The target is a PIN domain nuclease from an Acidobacteriota bacterium.

Target sequence: MTIVLLDTHIVLWWFQGAGKLSAKAKRLLRDSDVTVLVSAVSAWEIAIKYKAGKLDASSGLISRFQSSLEEEHFVELPITVAHAIRAGLLEGSHKDPFDRMLIAQARVESVPVVSTDPCFDAFKVTRIW

Starting minibinder sequence: MSELARRIERLLDRMEALIEVLFARARDRRARRRVRRHRARVVRAVLRFRHWMRSGRGDYEALLEMARERYGALRRELRR

This is the structural model for those sequences.
């Protein structure tokens, strides 16, 4: 049983038209043997981008975030205290708090991340792209 | 690990195994979507169990009841 965690950009690209997803990422997210986790941190980052005018509102993702996940059978990954402490204690110079949370969650839950960002590699998180 | 935790872990392991059997038996897109829905719910239970084991906090009896309900749903799906 394969479980993967999505980087925020992968969430956005999946729900807003998948043209930017690699062929490998598309196959993975459509594979019925794969379970897809979406972090609460991605919902927070997406809401920030929406408020800043950086998202196309036509998808309705913000207003229907939880139902959109349910329709795709994606599993919400809440942020726990263990995730938060691990994220706060991560070594290294990476400053993006959203990435640090995803790194911490991937390590605590022992799951790979679907992402184009090589920052996950530096933190010994298996990256799929 | 407490006896209750062992019971929950065993039940979750059996549910994961049943999910694999159900995917092997699913012959059309509709059946595969039902099995994906079941698996999402099993994974949610697994994540709650992992949180419980790390934190020592949680309603263990509620988790066991949820796992039992999910196992029953998988057994009913197997009989289809």
């Amino acid at each position: 049983m394969t479980i993967v965690l999505l980087d925020t950009h992968i969430v956005l690209w999946w729900f807003q038209g998948a043209g930017k997803l690699s062929a490998k990422a598309k196959r993975l997210l459509r594979d019925s043997d794969v379970t897809v986790l979406v972090s609460a941190v991605s919902a927070w980052e997406i809401a920030i981008k929406y408020k800043a005018g950086k998202l196309d509102a036509s998808s309705g993702l913000i207003s229907r975030f939880q139902s959109s996940l349910e329709e795709e059978h994606f599993v919400e990954l809440p942020i726990t205290v263990a995730h938060a402490i691990r994220a706060g204690l991560l070594e290294g110079s990476h400053k993006d708090p959203f990435d640090r949370m995803l790194i911490a969650q991937a390590r605590v839950e022992s799951v790979p991340v679907v992402s184009t960002d090589p920052c996950f590699d530096a933190f010994k998180v298996t990256r799929i792209w | 690990m407490s006896e209750l935790a062992r019971r929950i872990e065993r039940l979750l392991d059996r549910m994961e195994a049943l999910i694999e059997v159900l995917f092997a038996r699913a012959r059309d897109r509709r059946a595969r979507r039902r099995v994906r829905r079941h698996r999402a719910r099993v994974v949610r239970a697994v994540l709650r169990f992992r949180h419980w084991m790390r934190s020592g906090r949680g309603d263990y009896e509620a988790l066991l009841e949820m796992a039992r309900e999910r196992y029953g749903a998988l057994r009913r799906e197997l009989r289809r």

All structures and binding effects described here are computed predictions, and none comes from an experiment.

The first mutant carries p.Ser2Thr, in the binder's first helix, where the serine makes no lasting contact with the target. The prediction is essentially unchanged. Threonine makes no steady contact either, so its extra methyl group probably has nothing to act on. The starting design remains the baseline.

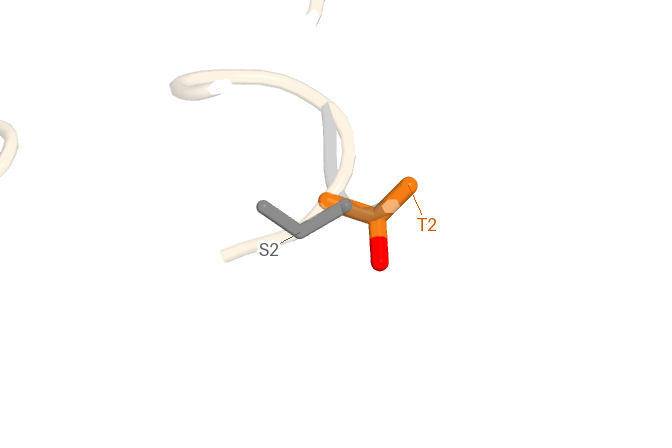
The site of p.Ser2Thr has no target residue near enough to draw; close-ups show old side chains in gray, new ones in orange and target residues in blue. Throughout, dashed lines are the polar contacts of just the one model drawn; only those that persist from model to model count as bonds in the text.

In the binder's second helix, Arg54 rests against target Val108 and forms a salt bridge with target Glu109. The replacement p.Arg54Lys is predicted to destabilize the complex, and the mutant has no reliable placement on the target. Lysine keeps the positive charge, so charge alone does not seem to account for what arginine does here.

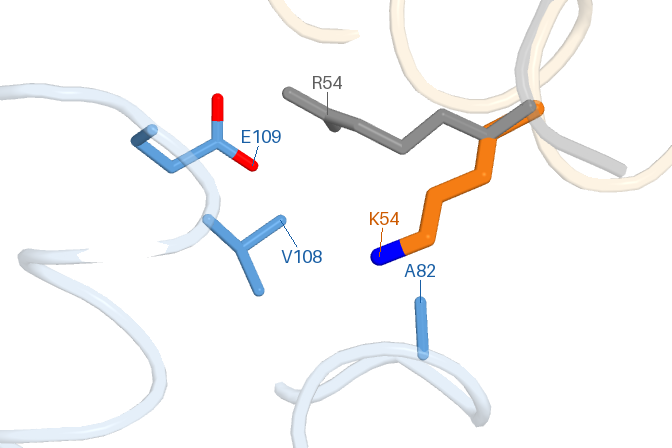
The p.Arg54Lys mutant is laid onto the baseline's pose beside target Ala82, Val108 and Glu109.

With p.Arg54Phe, an aromatic ring replaces the same link to target Val108 and Glu109. This mutant comes out behind in the prediction, with an uncertain binding position. A rigid, nonpolar ring may be a poor neighbor for the glutamate.

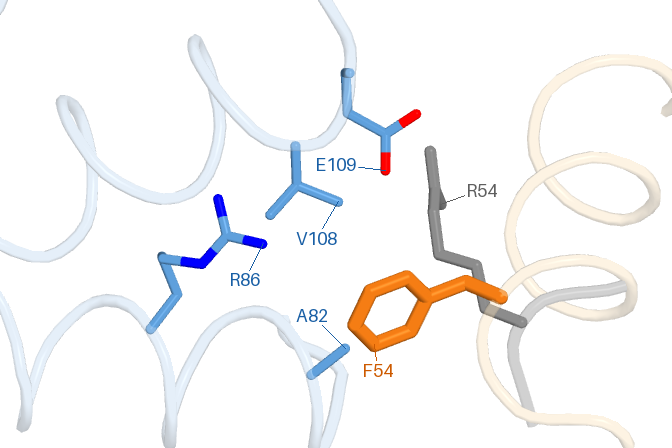
The replacement p.Arg54Phe is shown with target Ala82, Arg86, Val108 and Glu109.

The replacement p.Arg54Gln puts a neutral amide in place of the arginine that meets target Val108 and Glu109. The modelled interaction holds about level, and the baseline stays. Gln54 has no steady partner, so the salt bridge appears dispensable in this design. The contacts do not explain why glutamine is tolerated when lysine is not.

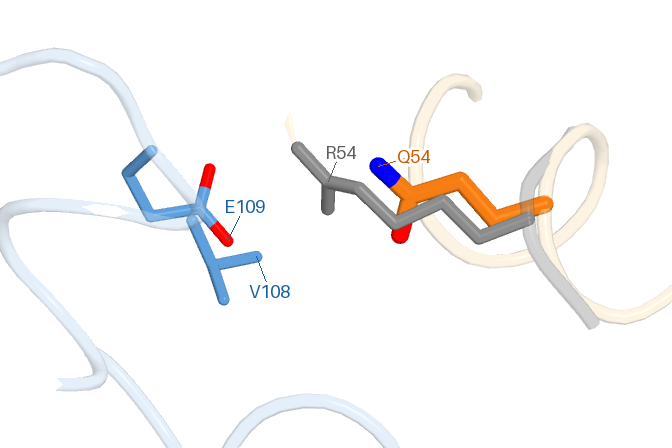
Target Val108 and Glu109 appear beside p.Arg54Gln.

The next mutant combines p.Val43Gln and p.Arg44Tyr in the second helix. Val43 lies against Thr35 on a target strand, and Arg44 pairs with target Glu70. The result is a predicted loss, with no dependable model of the complex. A polar amide may suit the strand less well than valine, and tyrosine cannot form a salt bridge, but their effects cannot be separated.

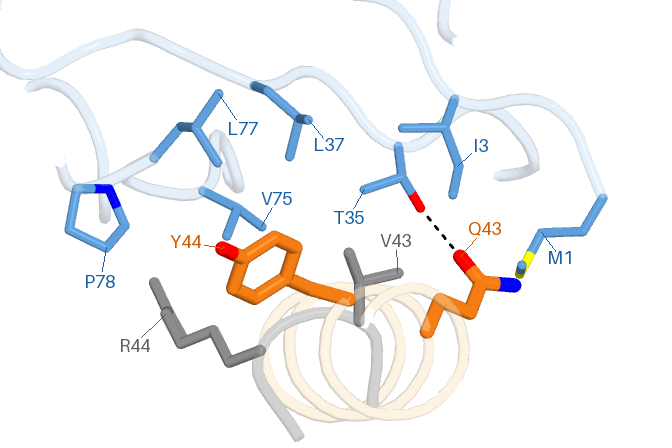
The replacements p.Val43Gln and p.Arg44Tyr are shown with target residues including Ile3, Thr35, Leu37 and Val75.

Further along that helix come p.Leu47Tyr and p.Arg50Leu. Leu47 only grazes target Leu37, Val75, Leu77 and Glu109, while Arg50 holds Glu109 through a salt bridge and a hydrogen bond to its backbone. The modelled interaction gets weaker, and the binder's placement is unclear. Leucine can make neither polar link, and tyrosine may be too bulky; either could be responsible.

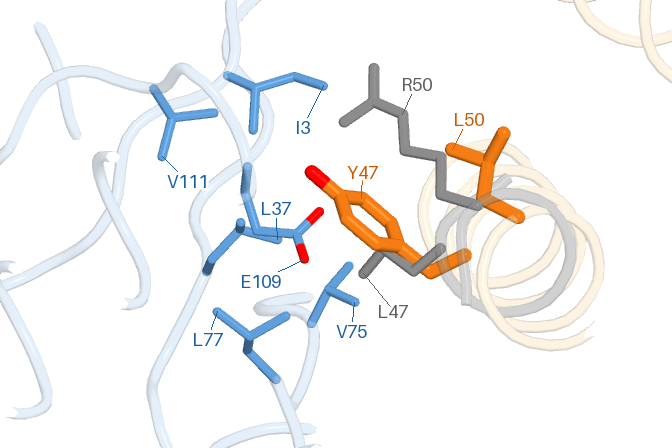
Target residues including Leu37, Val75, Leu77 and Glu109 surround p.Leu47Tyr and p.Arg50Leu.

Another mutant changes both helices, with p.Phe23Leu and p.Ala40Met. Phe23 leans on Ser32 in a target loop, and Ala40 brushes target His73 and Val75. Together they are predicted to destabilize the complex, and no trustworthy binding position emerges. Methionine might crowd a spot that fits alanine, although the loss of the ring could also matter.

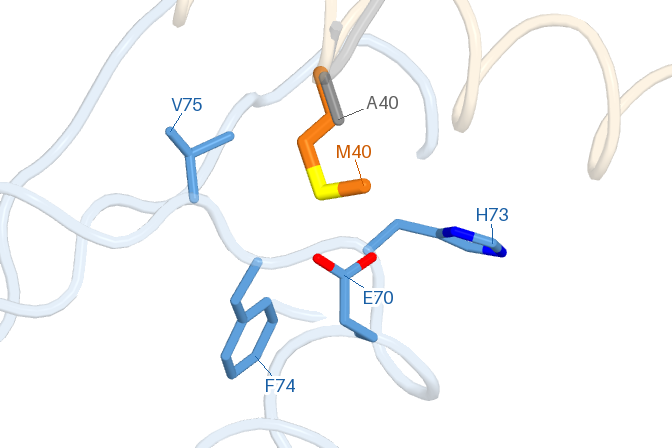
The replacement p.Ala40Met is shown near target Glu70, His73, Phe74 and Val75, with the mutant laid onto the baseline's pose.

On its own, p.Arg50Ile replaces the arginine that holds both the side chain and the backbone of target Glu109. It comes out behind in the prediction, without a convincing placement. Both nonpolar residues tried here appear in losing mutants, which suggests that Glu109 needs a polar partner at this position.

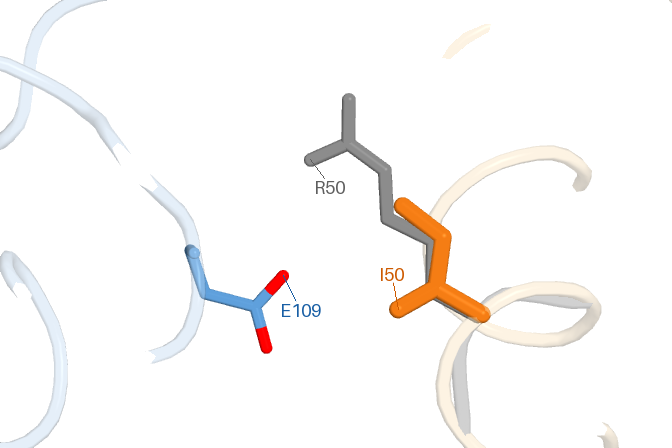
The p.Arg50Ile mutant is laid onto the baseline's pose next to target Glu109.

Now consider p.Glu16Lys with p.Arg36Lys. Glu16, in the first helix, touches target Met1; Arg36, in the second, lies against target Ser32 and His73. The pair gives a predicted gain and becomes the baseline. Lys16 still touches Met1, while Lys36 keeps His73 and leaves Ser32. The slimmer lysine may fit better between these loops, but this mutant cannot tell us which replacement matters.

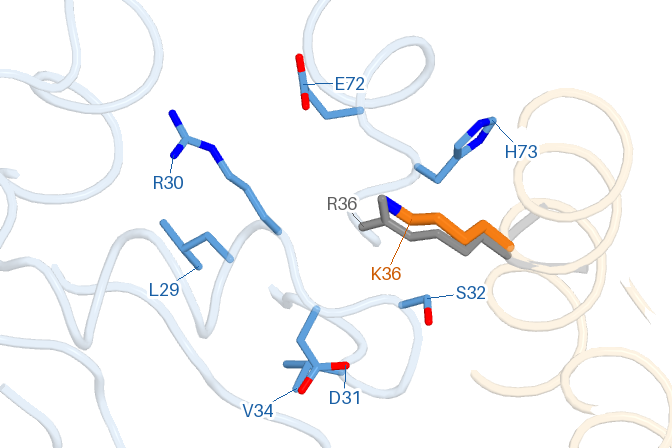
The replacement p.Arg36Lys is shown among target residues including Ser32, Val34, Glu72 and His73.

The reversal p.Lys16Glu restores the original residue against target Met1. The prediction hardly moves, and Lys16 is retained. Glutamate touches Met1 too, so the sign of the charge seems unimportant here, and the preceding gain probably comes from Lys36.

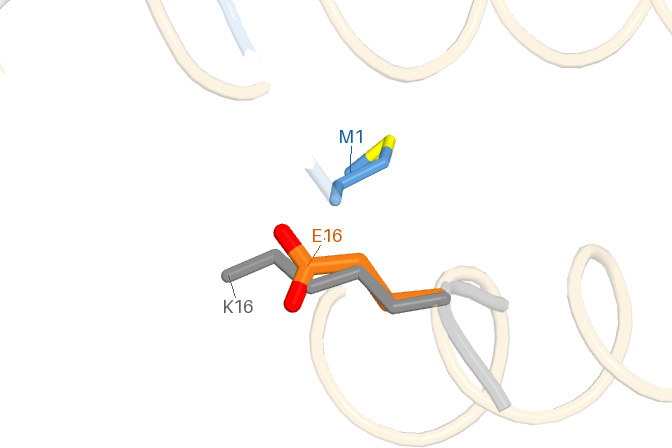
Target Met1 is drawn beside p.Lys16Glu.

The replacements p.Arg37Lys and p.Arg44Glu both lie in the second helix. In the present baseline, Arg37 rests on target His73 and Arg44 on target Val75. The modelled interaction gets stronger, and both are carried forward. Lys37 keeps His73, whereas Glu44 only skims Val75. Less positive charge might help this arginine-rich helix, but the contacts offer no clear explanation, and neither replacement is isolated.

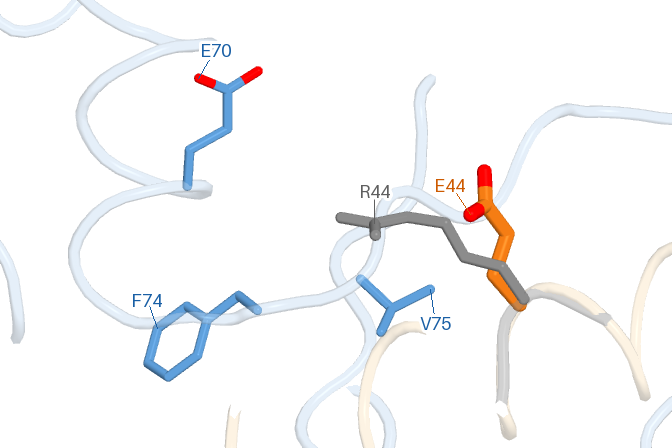
The replacement p.Arg44Glu is shown with target Glu70, Phe74 and Val75.

Near the end of that helix, p.His51Glu changes a residue that sits against Thr80 in a target loop. It is predicted to stabilize the complex and joins the baseline. Glu51 lies against the same threonine, so the contacts do not reveal why. One possibility is that its negative charge balances the binder's neighboring arginines.

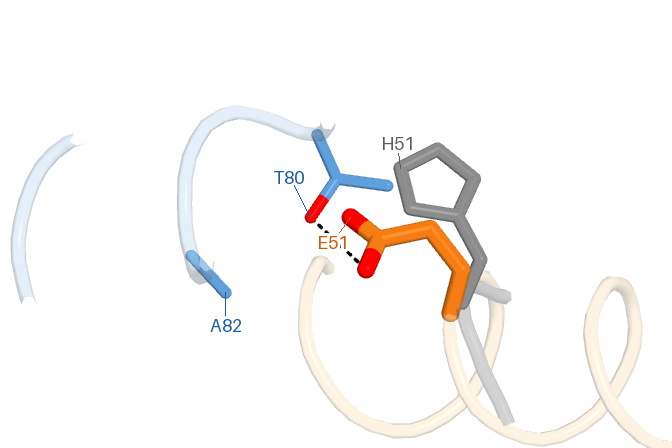
Target Thr80 and Ala82 are drawn with p.His51Glu.

The following mutant pairs p.Glu44Arg with p.Arg54Gln. Glu44 only just reaches target Val75, and Arg54 still meets target Val108 and Glu109. The predicted loss is large, and the complex cannot be modelled with confidence. Gln54 was tolerated in the starting design, which also had Arg44. The effect of a replacement may therefore depend on the rest of the sequence, though the blame cannot be divided here.

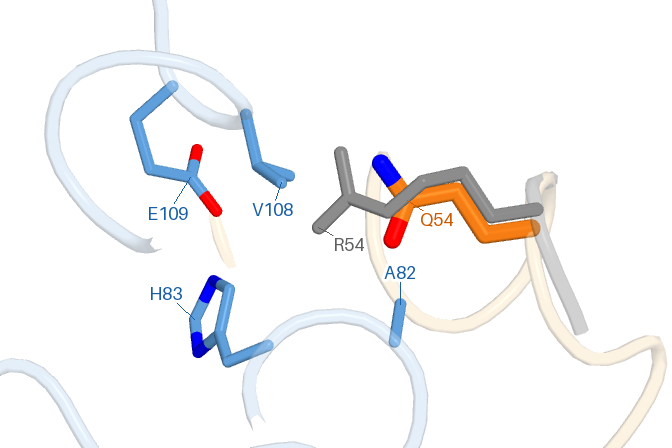
The replacement p.Arg54Gln is shown with target Ala82, His83, Val108 and Glu109.

Back in the first helix, p.Phe23Lys replaces the ring that leans on target Ser32. This mutant comes out ahead in the prediction and becomes the baseline. Lys23 lies against target Asp33 and forms a salt bridge with it, a plausible reason for the gain on this polar loop.

Other binder residues adjust too. Lys36 gains a hydrogen bond to the backbone of target Glu72, Val42 meets target Met1, and Glu44 settles on target Val75. Arg39 loses its contact with Met1 and its hydrogen bond to the Asp33 backbone.

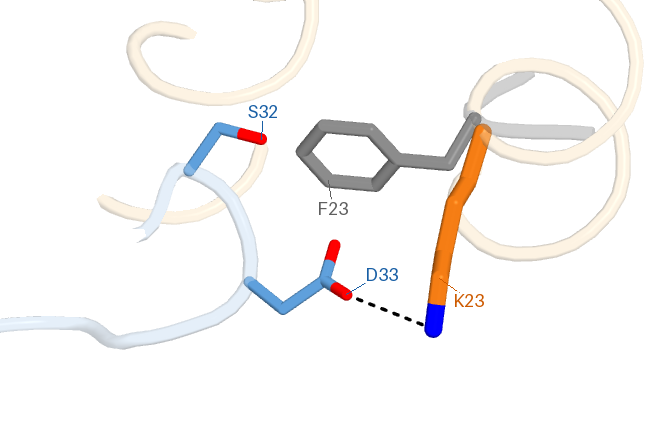
The replacement p.Phe23Lys is shown beside target Ser32 and Asp33.

The replacement p.Met15Val alters a first-helix residue with no lasting target contact. The modelled interaction gets weaker. Val15 has no steady partner either, but binder Lys36 moves from the backbone of target Glu72 to those of Asp31 and Val34. Binder Val42 leaves target Met1, and binder Arg41 pairs with target Glu70. Valine is shorter than methionine and less suited to helices, so it may act by disturbing the binder's own packing.

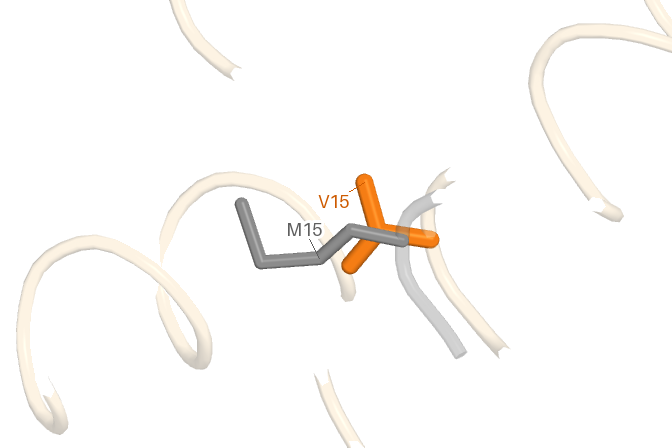
No target residue is close enough to appear with p.Met15Val.

Next are p.Val21Arg in the first helix and p.Val46Ile in the second; neither valine touches the target steadily. There is no clear predicted change, and the baseline stands. Arg21 finds no partner, Ile46 just grazes target Met1, and binder Lys36 loses its hydrogen bond to target Glu72. These small shifts apparently matter little or cancel out.

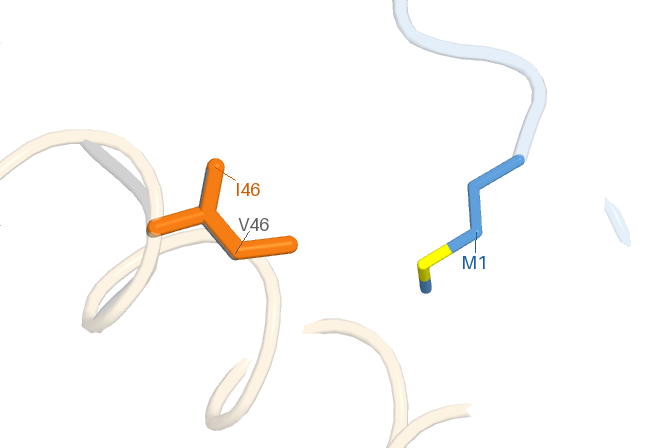
The replacement p.Val46Ile is drawn with target Met1.

The pair p.Arg7Gln and p.Glu44Arg changes a first-helix arginine with no steady target contact and the glutamate now resting on target Val75. It is predicted to destabilize the complex. Gln7 has no steady partner, and Arg44 only brushes target Phe74 and Val75. This fits the earlier hints that glutamate is preferable to arginine at 44, although that exchange is never tested alone.

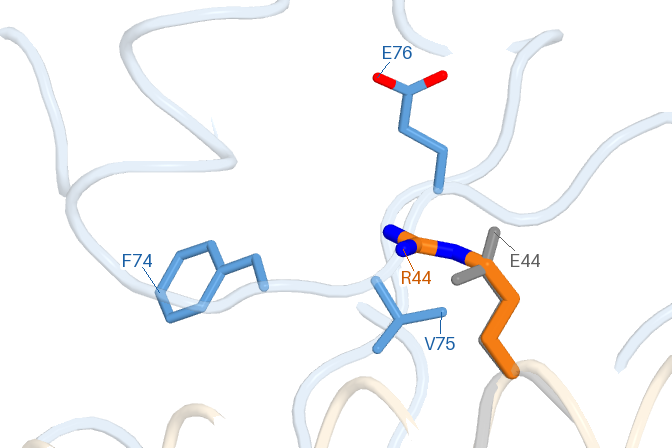
Target Phe74, Val75 and Glu76 are shown with p.Glu44Arg.

Early in the second helix, p.Arg32Leu replaces an arginine that now makes only glancing contact with target Ser32. The prediction stays about even, so the arginine is kept. Leu32 sits against Ser32, and binder Arg39 regains target Met1. Binder Lys36 trades target Glu72 and His73 for hydrogen bonds to the Asp31 and Val34 backbones. The new contacts may simply offset those lost.

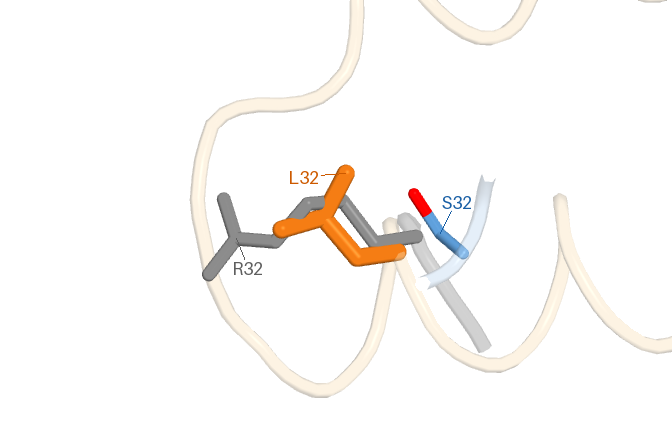
The replacement p.Arg32Leu is shown next to target Ser32.

The best design overall carries p.Glu16Lys, p.Phe23Lys, p.Arg36Lys, p.Arg37Lys, p.Arg44Glu and p.His51Glu. It comes out far ahead of the start in the prediction, and its interface is modelled with confidence.

Final sequence: MSELARRIERLLDRMKALIEVLKARARDRRARRRVKKHRARVVEAVLRFREWMRSGRGDYEALLEMARERYGALRRELRR

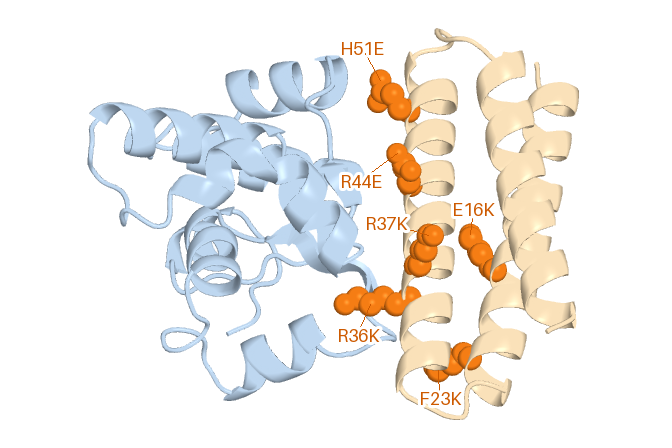
The whole final complex shows the target in pale blue, the binder in pale orange and the side chains that differ from the start as orange spheres.

The predictions favor a binder whose second helix carries most of the interface, with a nonpolar middle and charged flanks. In the middle, binder Val42, Val43 and Leu47 cover target Met1, Ile3, Thr35 and Leu37, while the small Ala40 sits on target His73. On one flank, long positive side chains suit the target's loops: binder Lys23 and Arg39 pair with Asp33, and Lys36 and Lys37 lie against His73. Binder Arg33 and Lys36 also reach the backbones of target Glu71 and Glu72.

On the other flank, the predictions favor keeping binder Arg50 and Arg54 at target Glu109, and placing glutamate at 51 against target Thr80. Glutamate at 44, against target Val75, is favored more tentatively, while position 16 accepts either charge. They argue against a nonpolar residue at 50, lysine or phenylalanine at 54, and valine in place of Met15. Larger side chains at 40, 43 and 47 also call for caution, though each was tried only alongside another replacement.